# Antibody Fv substitutions against a Bacillaceae DUF4176 domain-containing protein

The surface this Fv covers on its target, a DUF4176 domain-containing protein from Bacillaceae, takes in an exposed strand, an adjacent loop, a short helix and part of the N-terminal segment. All structures and effects on binding described here are computational judgments of a predicted interface, not measurements.

Target sequence: MLLKKNYLPVGSVVGLYNDSRRLLVIGRQMFSETNHVIRDYAAVDYPNGFTDPKEQLVLFNKQDIEVVYHYGYVDQKELQLDELLTEAEAGKKENKEQ

Starting Fv: VH: QVQLQHSGGGLEQPGGSLRISCAASGFDVDNYAMSWVRQAPGKGLQWVSTIGAFDDLTHYADSVRGRFTVSRDTSKNMVYLQMNSLRVEDTALYYCVKYNTRSTFWGQGTLVTVSS VL: DIQMTQSPATLSVSPGETVTLSCRASQSISSRLAWYRHKAGQAPMILVSGKGTRASGAPARFSGSGYGTEFTLTITSLQSEDFAVYYCLQVASYPFTFGQGTKVEVK

Here is the predicted structure of the unmutated complex.
Amino acid sequence: MLLKKNYLPVGSVVGLYNDSRRLLVIGRQMFSETNHVIRDYAAVDYPNGFTDPKEQLVLFNKQDIEVVYHYGYVDQKELQLDELLTEAEAGKKENKEQ
Amino acid sequence: QVQLQHSGGGLEQPGGSLRISCAASGFDVDNYAMSWVRQAPGKGLQWVSTIGAFDDLTHYADSVRGRFTVSRDTSKNMVYLQMNSLRVEDTALYYCVKYNTRSTFWGQGTLVTVSS
Amino acid sequence: DIQMTQSPATLSVSPGETVTLSCRASQSISSRLAWYRHKAGQAPMILVSGKGTRASGAPARFSGSGYGTEFTLTITSLQSEDFAVYYCLQVASYPFTFGQGTKVEVK
């Protein structure tokens, strides 16, 4: 995790700046159809989870995170995925900061 | 019980260096965005730097970028601000801040004075 | 950088009055704003954030509103500890920026 992981694992619970919700991370590098950019994370409300398939996912970037309440489960499959996400990140990071 | 204990403030000359520290108890510094905010004598509050939760991304005010470095040591539960190439304008009371939407907590601050 | 402009710069009022402080952002910050009270000799205290969420320990007489670029803090029935300097802070975009402050002083 510390030196090797670039993204929080799915199942992590976070809070964002000036947002009172707790958010359950369910995806990484999610394409936003509204803005045509990749966001670092996709999340739903904690503890409710995904209860209405028509509700929008909460999309945000690494710098939006104010607190990590819970670090999700990590095994070798998650570590391998984190490496793939890291390899994909380069040009996408520049777009997210705009 | 959240506590933030400051140390490392003091007097330096222009061009000098100083590291100020913030020891946290009651929470893990790795899980929160942690910031330094300063107030120069007779002036308002100025955000200085932030180190993000989890990923250690760092951000700086324009006036300190390239001279100051924020970091943390999770094994000691400490946050640091390394201040290089100090200027008289850096004289201020420096606060360590734990961000939380409902309960942002500020330490009492440590004074840094830069003068000849 | 996002500039935060507070008004008025100084407000002279009597205890028990209701006052409204303003904070304007140079571009939209959605709801990424917080209000702080700062008495001399003490650490700043968060009062309200976001869409008006009152911070833990903040008195009920403080309420915030606003979205986008215009924000207000309302203090009903001012108490002696409320004579202080108030700051707004945006956390929507780095660098984070404070307003210049509004001093609330006794008339």

Numbering runs sequentially along each chain. Binder residues are marked VH or VL, and unmarked residues belong to the target. Each variant is compared with the parent sequence, the best design up to that point.

At the start, VH Asn31 and VH Ala33 form backbone hydrogen bonds with strand residues Val68 and Glu66. CDR-H3 reaches both this strand and the Tyr17–Asp19 loop, while VL gathers around Tyr17 and Asn18.

## VH Thr101Arg and VL Leu33Ile

Taken as a whole, this variant is predicted to bind far less tightly than the parent sequence. VH Thr101, in CDR-H3, hydrogen-bonds to Glu66 and the backbone of Leu16, Asn18 and Asp19, while the backbone of VL Leu33, in CDR-L1, bonds to Asn18. The variant cannot be placed reliably. Arginine may be too long for the threonine's niche, though the isoleucine could also contribute.

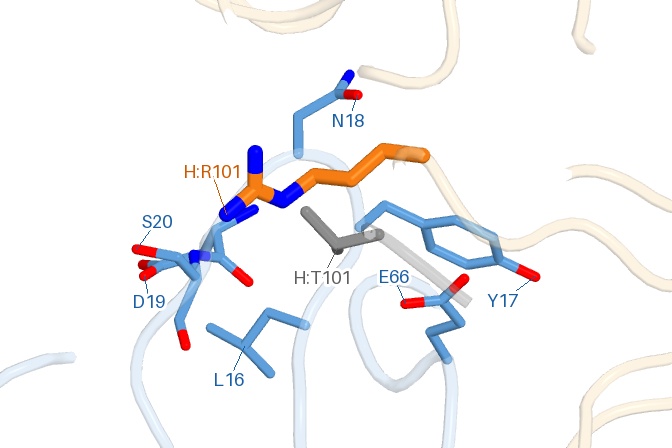
VH Thr101Arg near Leu16–Ser20 and Glu66, with the old side chain gray, the new one orange and target residues blue. Throughout, dashed lines are the polar contacts of just the one model drawn; the discussion ignores those that don't recur across predictions.

## VH Leu57His and VL Tyr94Ile

Where these substitutions are made, predicted affinity slips. VH Leu57, in CDR-H2, has no consistent contact, whereas VL Tyr94, in CDR-L3, hydrogen-bonds to Tyr17. Isoleucine cannot supply that side-chain bond, but the modelled pose is uncertain and neither change can be singled out.

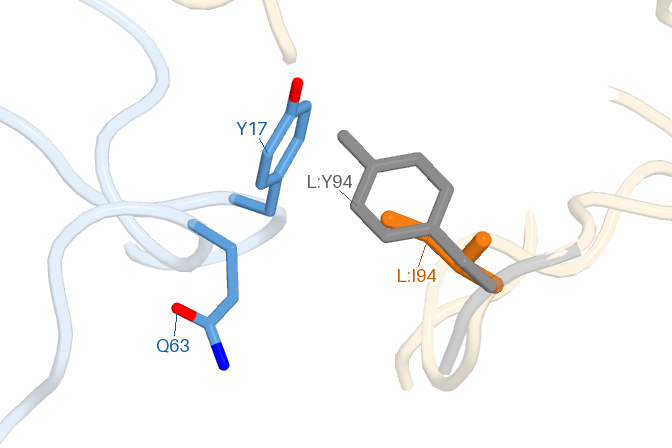
VL Tyr94Ile beside Tyr17 and Gln63.

## VL Tyr94Phe

VL Tyr94Phe roughly matches the parent sequence in computed binding and is not kept. Removing the hydroxyl ends the hydrogen bond to Tyr17, and the ring rests against Gln63 instead. That bond therefore looks dispensable, at least while a ring remains.

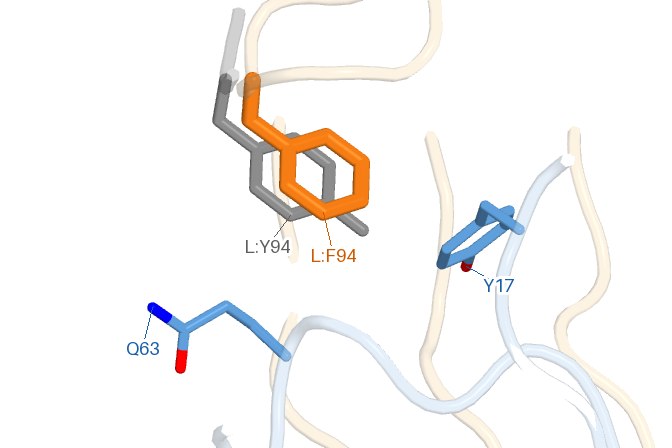
VL Tyr94Phe with Tyr17 and Gln63.

## VL Arg32Gly

Next to the parent sequence, VL Arg32Gly is predicted to bind about equally well, and the parent stays. This CDR-L1 arginine lies against Tyr17, bonds to its backbone and forms a salt bridge with Asp64; glycine merely grazes Asn18. VH Thr101 and VL Leu33 also lose loop contacts. New hydrogen bonds, from VH Asn31 to Tyr71 and from the VH Phe54 backbone to Lys4, may compensate.

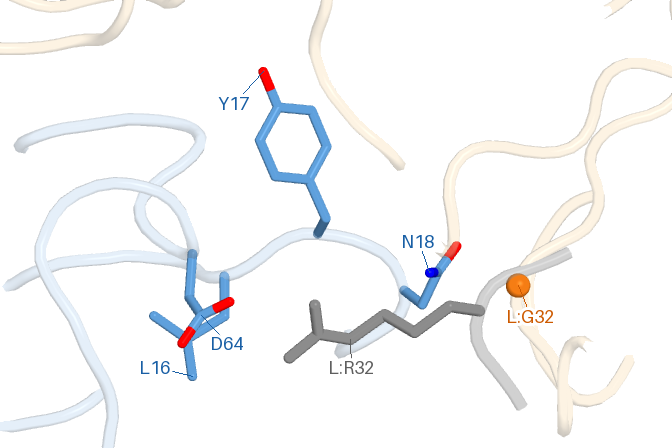
VL Arg32Gly near Leu16, Tyr17, Asn18 and Asp64.

## VH Asp55Trp and VL Ser31Tyr

The modelled interaction of this variant loses strength against the parent sequence. VH Asp55 (CDR-H2) only brushes Lys62, and VL Ser31 (CDR-L1) only brushes Asn18. Large aromatics might crowd these margins, but no dependable pose emerges to show it.

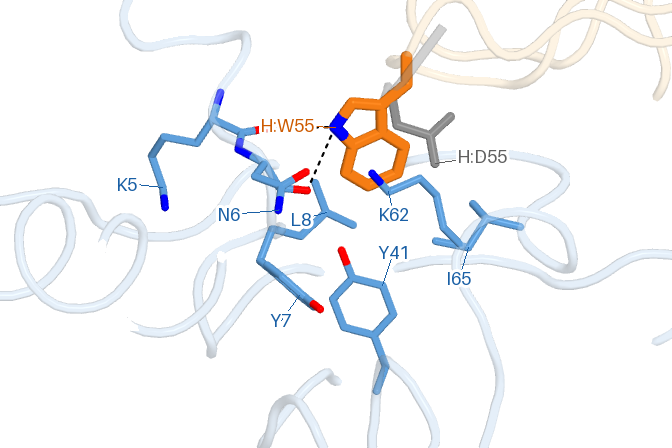
VH Asp55Trp near Lys5–Leu8, Tyr41, Lys62 and Ile65.

## VH Asn100Ala

With VH Asn100Ala, predicted binding worsens. The CDR-H3 asparagine makes only glancing contact with Glu66 and Tyr69, and the alanine variant has no well-defined placement. Such light contacts do not explain the loss; the side chain may help shape its own loop.

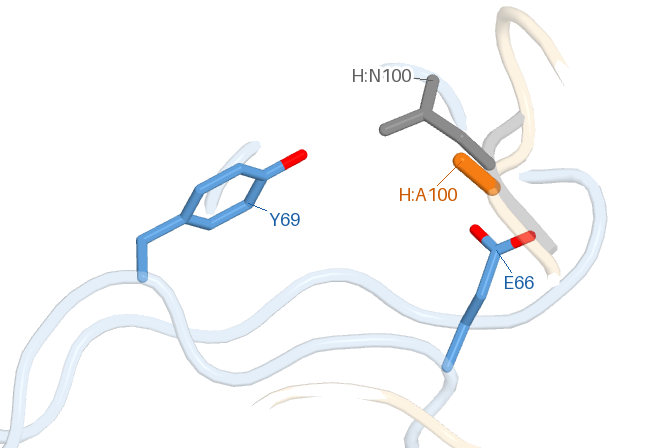
VH Asn100Ala beside Glu66 and Tyr69.

## VH Asn100Leu

Taken alone, VH Asn100Leu is predicted to bind far more tightly, and it becomes the parent sequence. Where asparagine skimmed the surface, leucine sits against Tyr17 and its backbone hydrogen-bonds to Glu66. The rest of CDR-H3 adjusts: VH Tyr99 trades Tyr17 for Val67, VH Thr101 gives up its Leu16 bond and Asp19 packing, and VH Arg102 gains contact with Gly15 and the Leu16 backbone. Since alanine fares poorly, removing the amide is not enough. Hydrophobic bulk probably helps seat the loop.

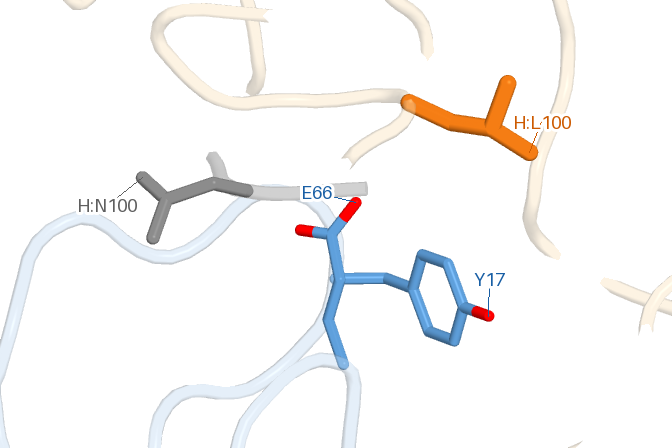
VH Asn100Leu with Tyr17 and Glu66, the old binder superimposed on the new pose.

## VH Tyr32Val and VH Tyr99Leu

Where both tyrosines are replaced, predicted affinity falls sharply. VH Tyr32 (CDR-H1) covers Val67, and VH Tyr99 (CDR-H3) covers Glu66 and Val67. The variant's position on the target is unresolved. Smaller aliphatic side chains plausibly leave the strand poorly covered, though their separate costs are unknown.

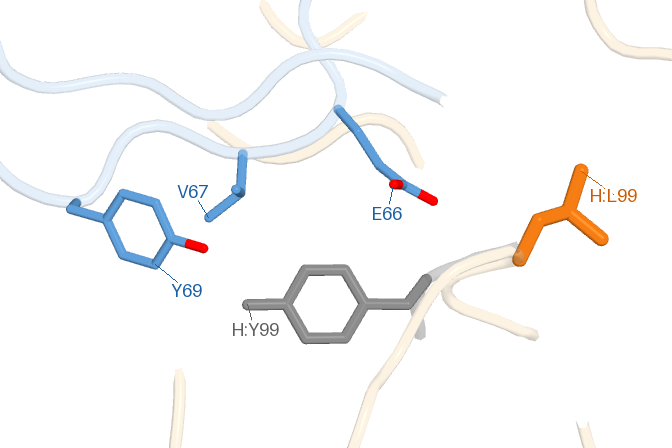
VH Tyr99Leu near Glu66, Val67 and Tyr69, the variant superimposed on the earlier design's pose.

## VH Arg102Leu and VL Leu33Tyr

This pair underperforms the parent sequence in computed binding. VH Arg102, in CDR-H3, lies against Gly15, forms a salt bridge with Glu66 and bonds to the backbone of Leu16 and Asp19. Leucine retains only packing against Glu66. VL Tyr33 preserves the backbone bond to Asn18, so the visible losses are on the VH side.

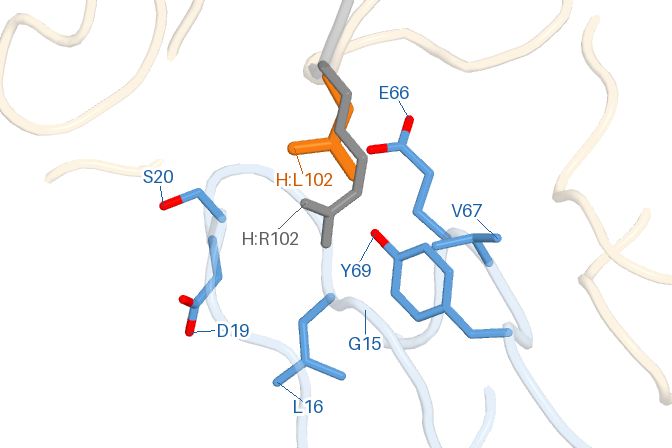
VH Arg102Leu among Gly15, Leu16, Asp19, Ser20, Glu66, Val67 and Tyr69.

## VH Phe54Glu and VL Arg32Leu

Next to the parent sequence, this variant is predicted to bind worse. VH Phe54, in CDR-H2, nestles against Lys5, Tyr7, Leu8 and Tyr71, with a backbone bond to Lys4. Glutamate keeps only Leu8 and Tyr71, and VH Asp56 loses its salt bridge to Lys4. VL Leu32 meets Asn18 in place of the arginine's bridge to Asp64. As glycine was tolerated there in the earlier parent, the likelier problem is a charge on the largely hydrophobic patch.

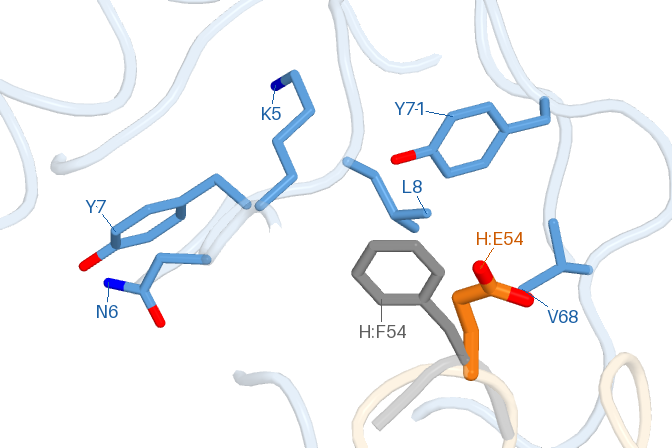
VH Phe54Glu near Lys5–Leu8, Val68 and Tyr71.

## VH Arg102Leu

The modelled interaction of VH Arg102Leu loses strength against the parent sequence. Leucine only skims Asp19, Ser20, Glu66 and Tyr69, although VL Arg32 gains a bond to the Tyr17 backbone. In this background, the leucine apparently sits too loosely to replace the arginine's salt bridge and hydrogen bonds.

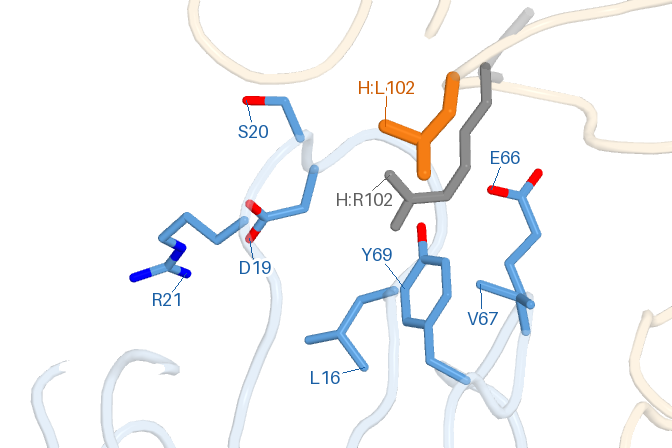
VH Arg102Leu near Leu16, Asp19–Arg21, Glu66, Val67 and Tyr69.

## VH Phe54Leu and VL Phe96Asp

With these substitutions, predicted binding worsens greatly. VH Phe54 covers the Leu8 and Tyr71 patch, and VL Phe96, in CDR-L3, rests against Tyr17. No trustworthy pose remains. Less coverage of the patch, a carboxylate beside the Tyr17 ring, or both could be responsible.

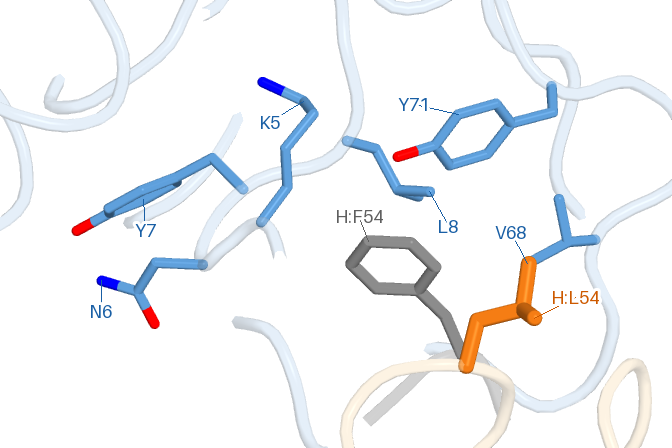
VH Phe54Leu near Lys5–Leu8, Val68 and Tyr71.

## VH Phe54Trp and VH Asp55Ser

Taken together, these substitutions are predicted to tighten binding, and both enter the parent sequence. Tryptophan keeps the phenylalanine's contacts and extends to Asn6. The aspartate had grazed Lys4 and Lys62, while serine makes no lasting contact. VH Ala53 gains packing against Ile65 and Glu66, but VH Leu100 leaves Tyr17 and VH Arg72 approaches the like-charged Lys4. The broader ring is a plausible source of the gain, though it is not tested without the serine.

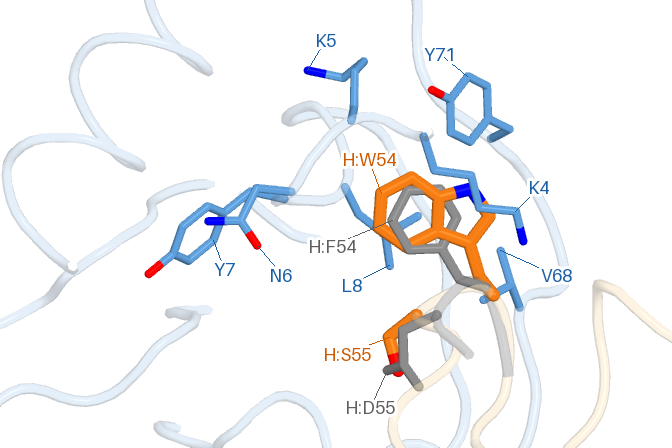
VH Phe54Trp and VH Asp55Ser with Lys4–Leu8, Val68 and Tyr71.

## VH Asn31Leu and VH Thr101His

Where this pair is introduced, predicted affinity drops steeply. VH Leu31, in CDR-H1, keeps the backbone bond to Val68 and adds packing against Leu2 and Val68. VH His101 reaches Tyr17 and retains its Asn18 contacts, but loses the threonine's side-chain bond to Glu66. The backbone bonds from VL Ser31 and VL Leu33 to Asn18 disappear, as does the VH Asp56 bridge to Lys4. New contacts from VL Ser31 and VL Arg32 with Asn18, and from the latter with Asp64, seem insufficient. As with arginine, extra bulk at VH position 101 is a suspect, but again is not isolated.

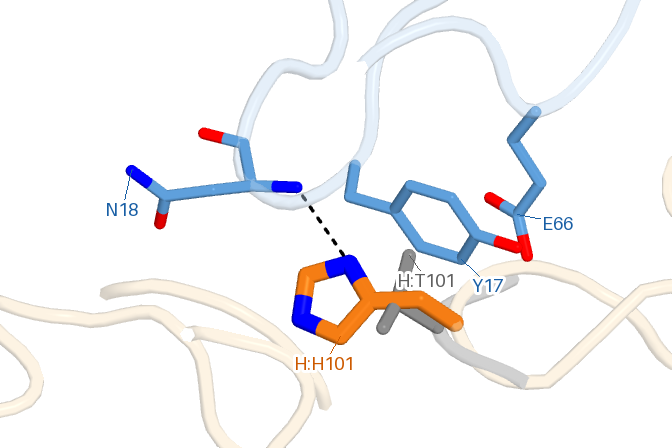
VH Thr101His with Tyr17, Asn18 and Glu66.

## VH Arg102Leu and VL Tyr94Arg

This pair outperforms the parent sequence in computed binding and is carried forward. VH Leu102 gives up the arginine's salt bridge and its bonds to Leu16 and Asp19, yet now fits against Gly15, Asn18, Asp19 and Glu66, with a backbone bond to Glu66. VL Arg94 keeps the tyrosine's packing against Gln63 and adds a bond to that residue's backbone. VH Asp30 loses a bridge to Lys4, and VH Ala53 leaves Ile65 and Glu66.

The same leucine was unfavorable in the previous parent, so its fit appears to depend on context. VL Arg94, the CDR-H2 substitutions or both may make the difference.

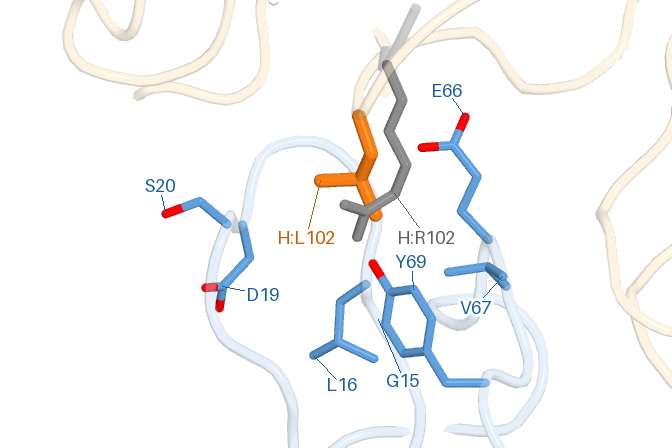
VH Arg102Leu among Gly15, Leu16, Asp19, Ser20, Glu66, Val67 and Tyr69.

## The resulting design

The best design carries VH Phe54Trp, Asp55Ser, Asn100Leu and Arg102Leu, together with VL Tyr94Arg. It is predicted to bind far better than the starting Fv, with a confidently modelled interface.

Final Fv: VH: QVQLQHSGGGLEQPGGSLRISCAASGFDVDNYAMSWVRQAPGKGLQWVSTIGAWSDLTHYADSVRGRFTVSRDTSKNMVYLQMNSLRVEDTALYYCVKYLTLSTFWGQGTLVTVSS VL: DIQMTQSPATLSVSPGETVTLSCRASQSISSRLAWYRHKAGQAPMILVSGKGTRASGAPARFSGSGYGTEFTLTITSLQSEDFAVYYCLQVASRPFTFGQGTKVEVK

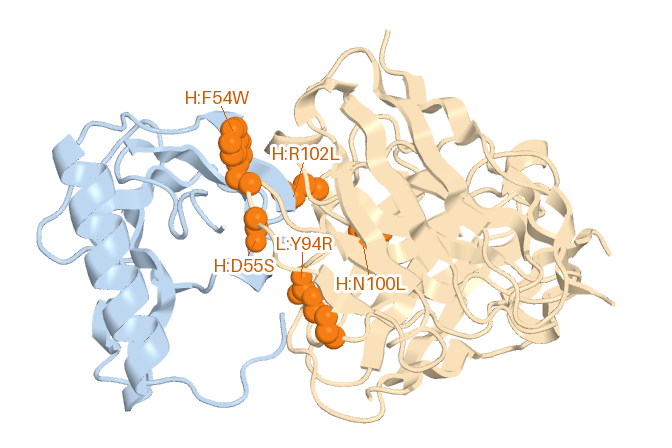
The whole final complex, with the target pale blue, the binder pale orange and side chains that differ from the start as orange spheres.

## What the target wants from a binder

The predictions favor a binder anchored on Glu66–Val68 and Asn18. VH positions 31, 33 and 100–102 hold that strand through backbone hydrogen bonds, while VH Tyr32 and VH Tyr99 cover Val67. Small, polar VH Thr101 links Glu66 to Asn18, which also bonds to the backbone of VL positions 31 and 33.

Around this core, the models favor leucine at VH position 100, a large aromatic at VH position 54 over Leu8 and Tyr71, and retention of VL Phe96 against Tyr17. At VH position 102, arginine is favored over leucine in the earlier background; leucine succeeds only alongside VL Arg94, which bonds to Gln63, and the altered CDR-H2. The VL Arg32 salt bridge and VL Tyr94 hydroxyl appear expendable in the starting Fv.

The predictions argue against alanine at VH position 100. On evidence from paired substitutions only, they also disfavor bulk at VH position 101, loss of the tyrosines over Val67, acidic residues at VH position 54 or VL position 96, and large aromatics at VH position 55 and VL position 31.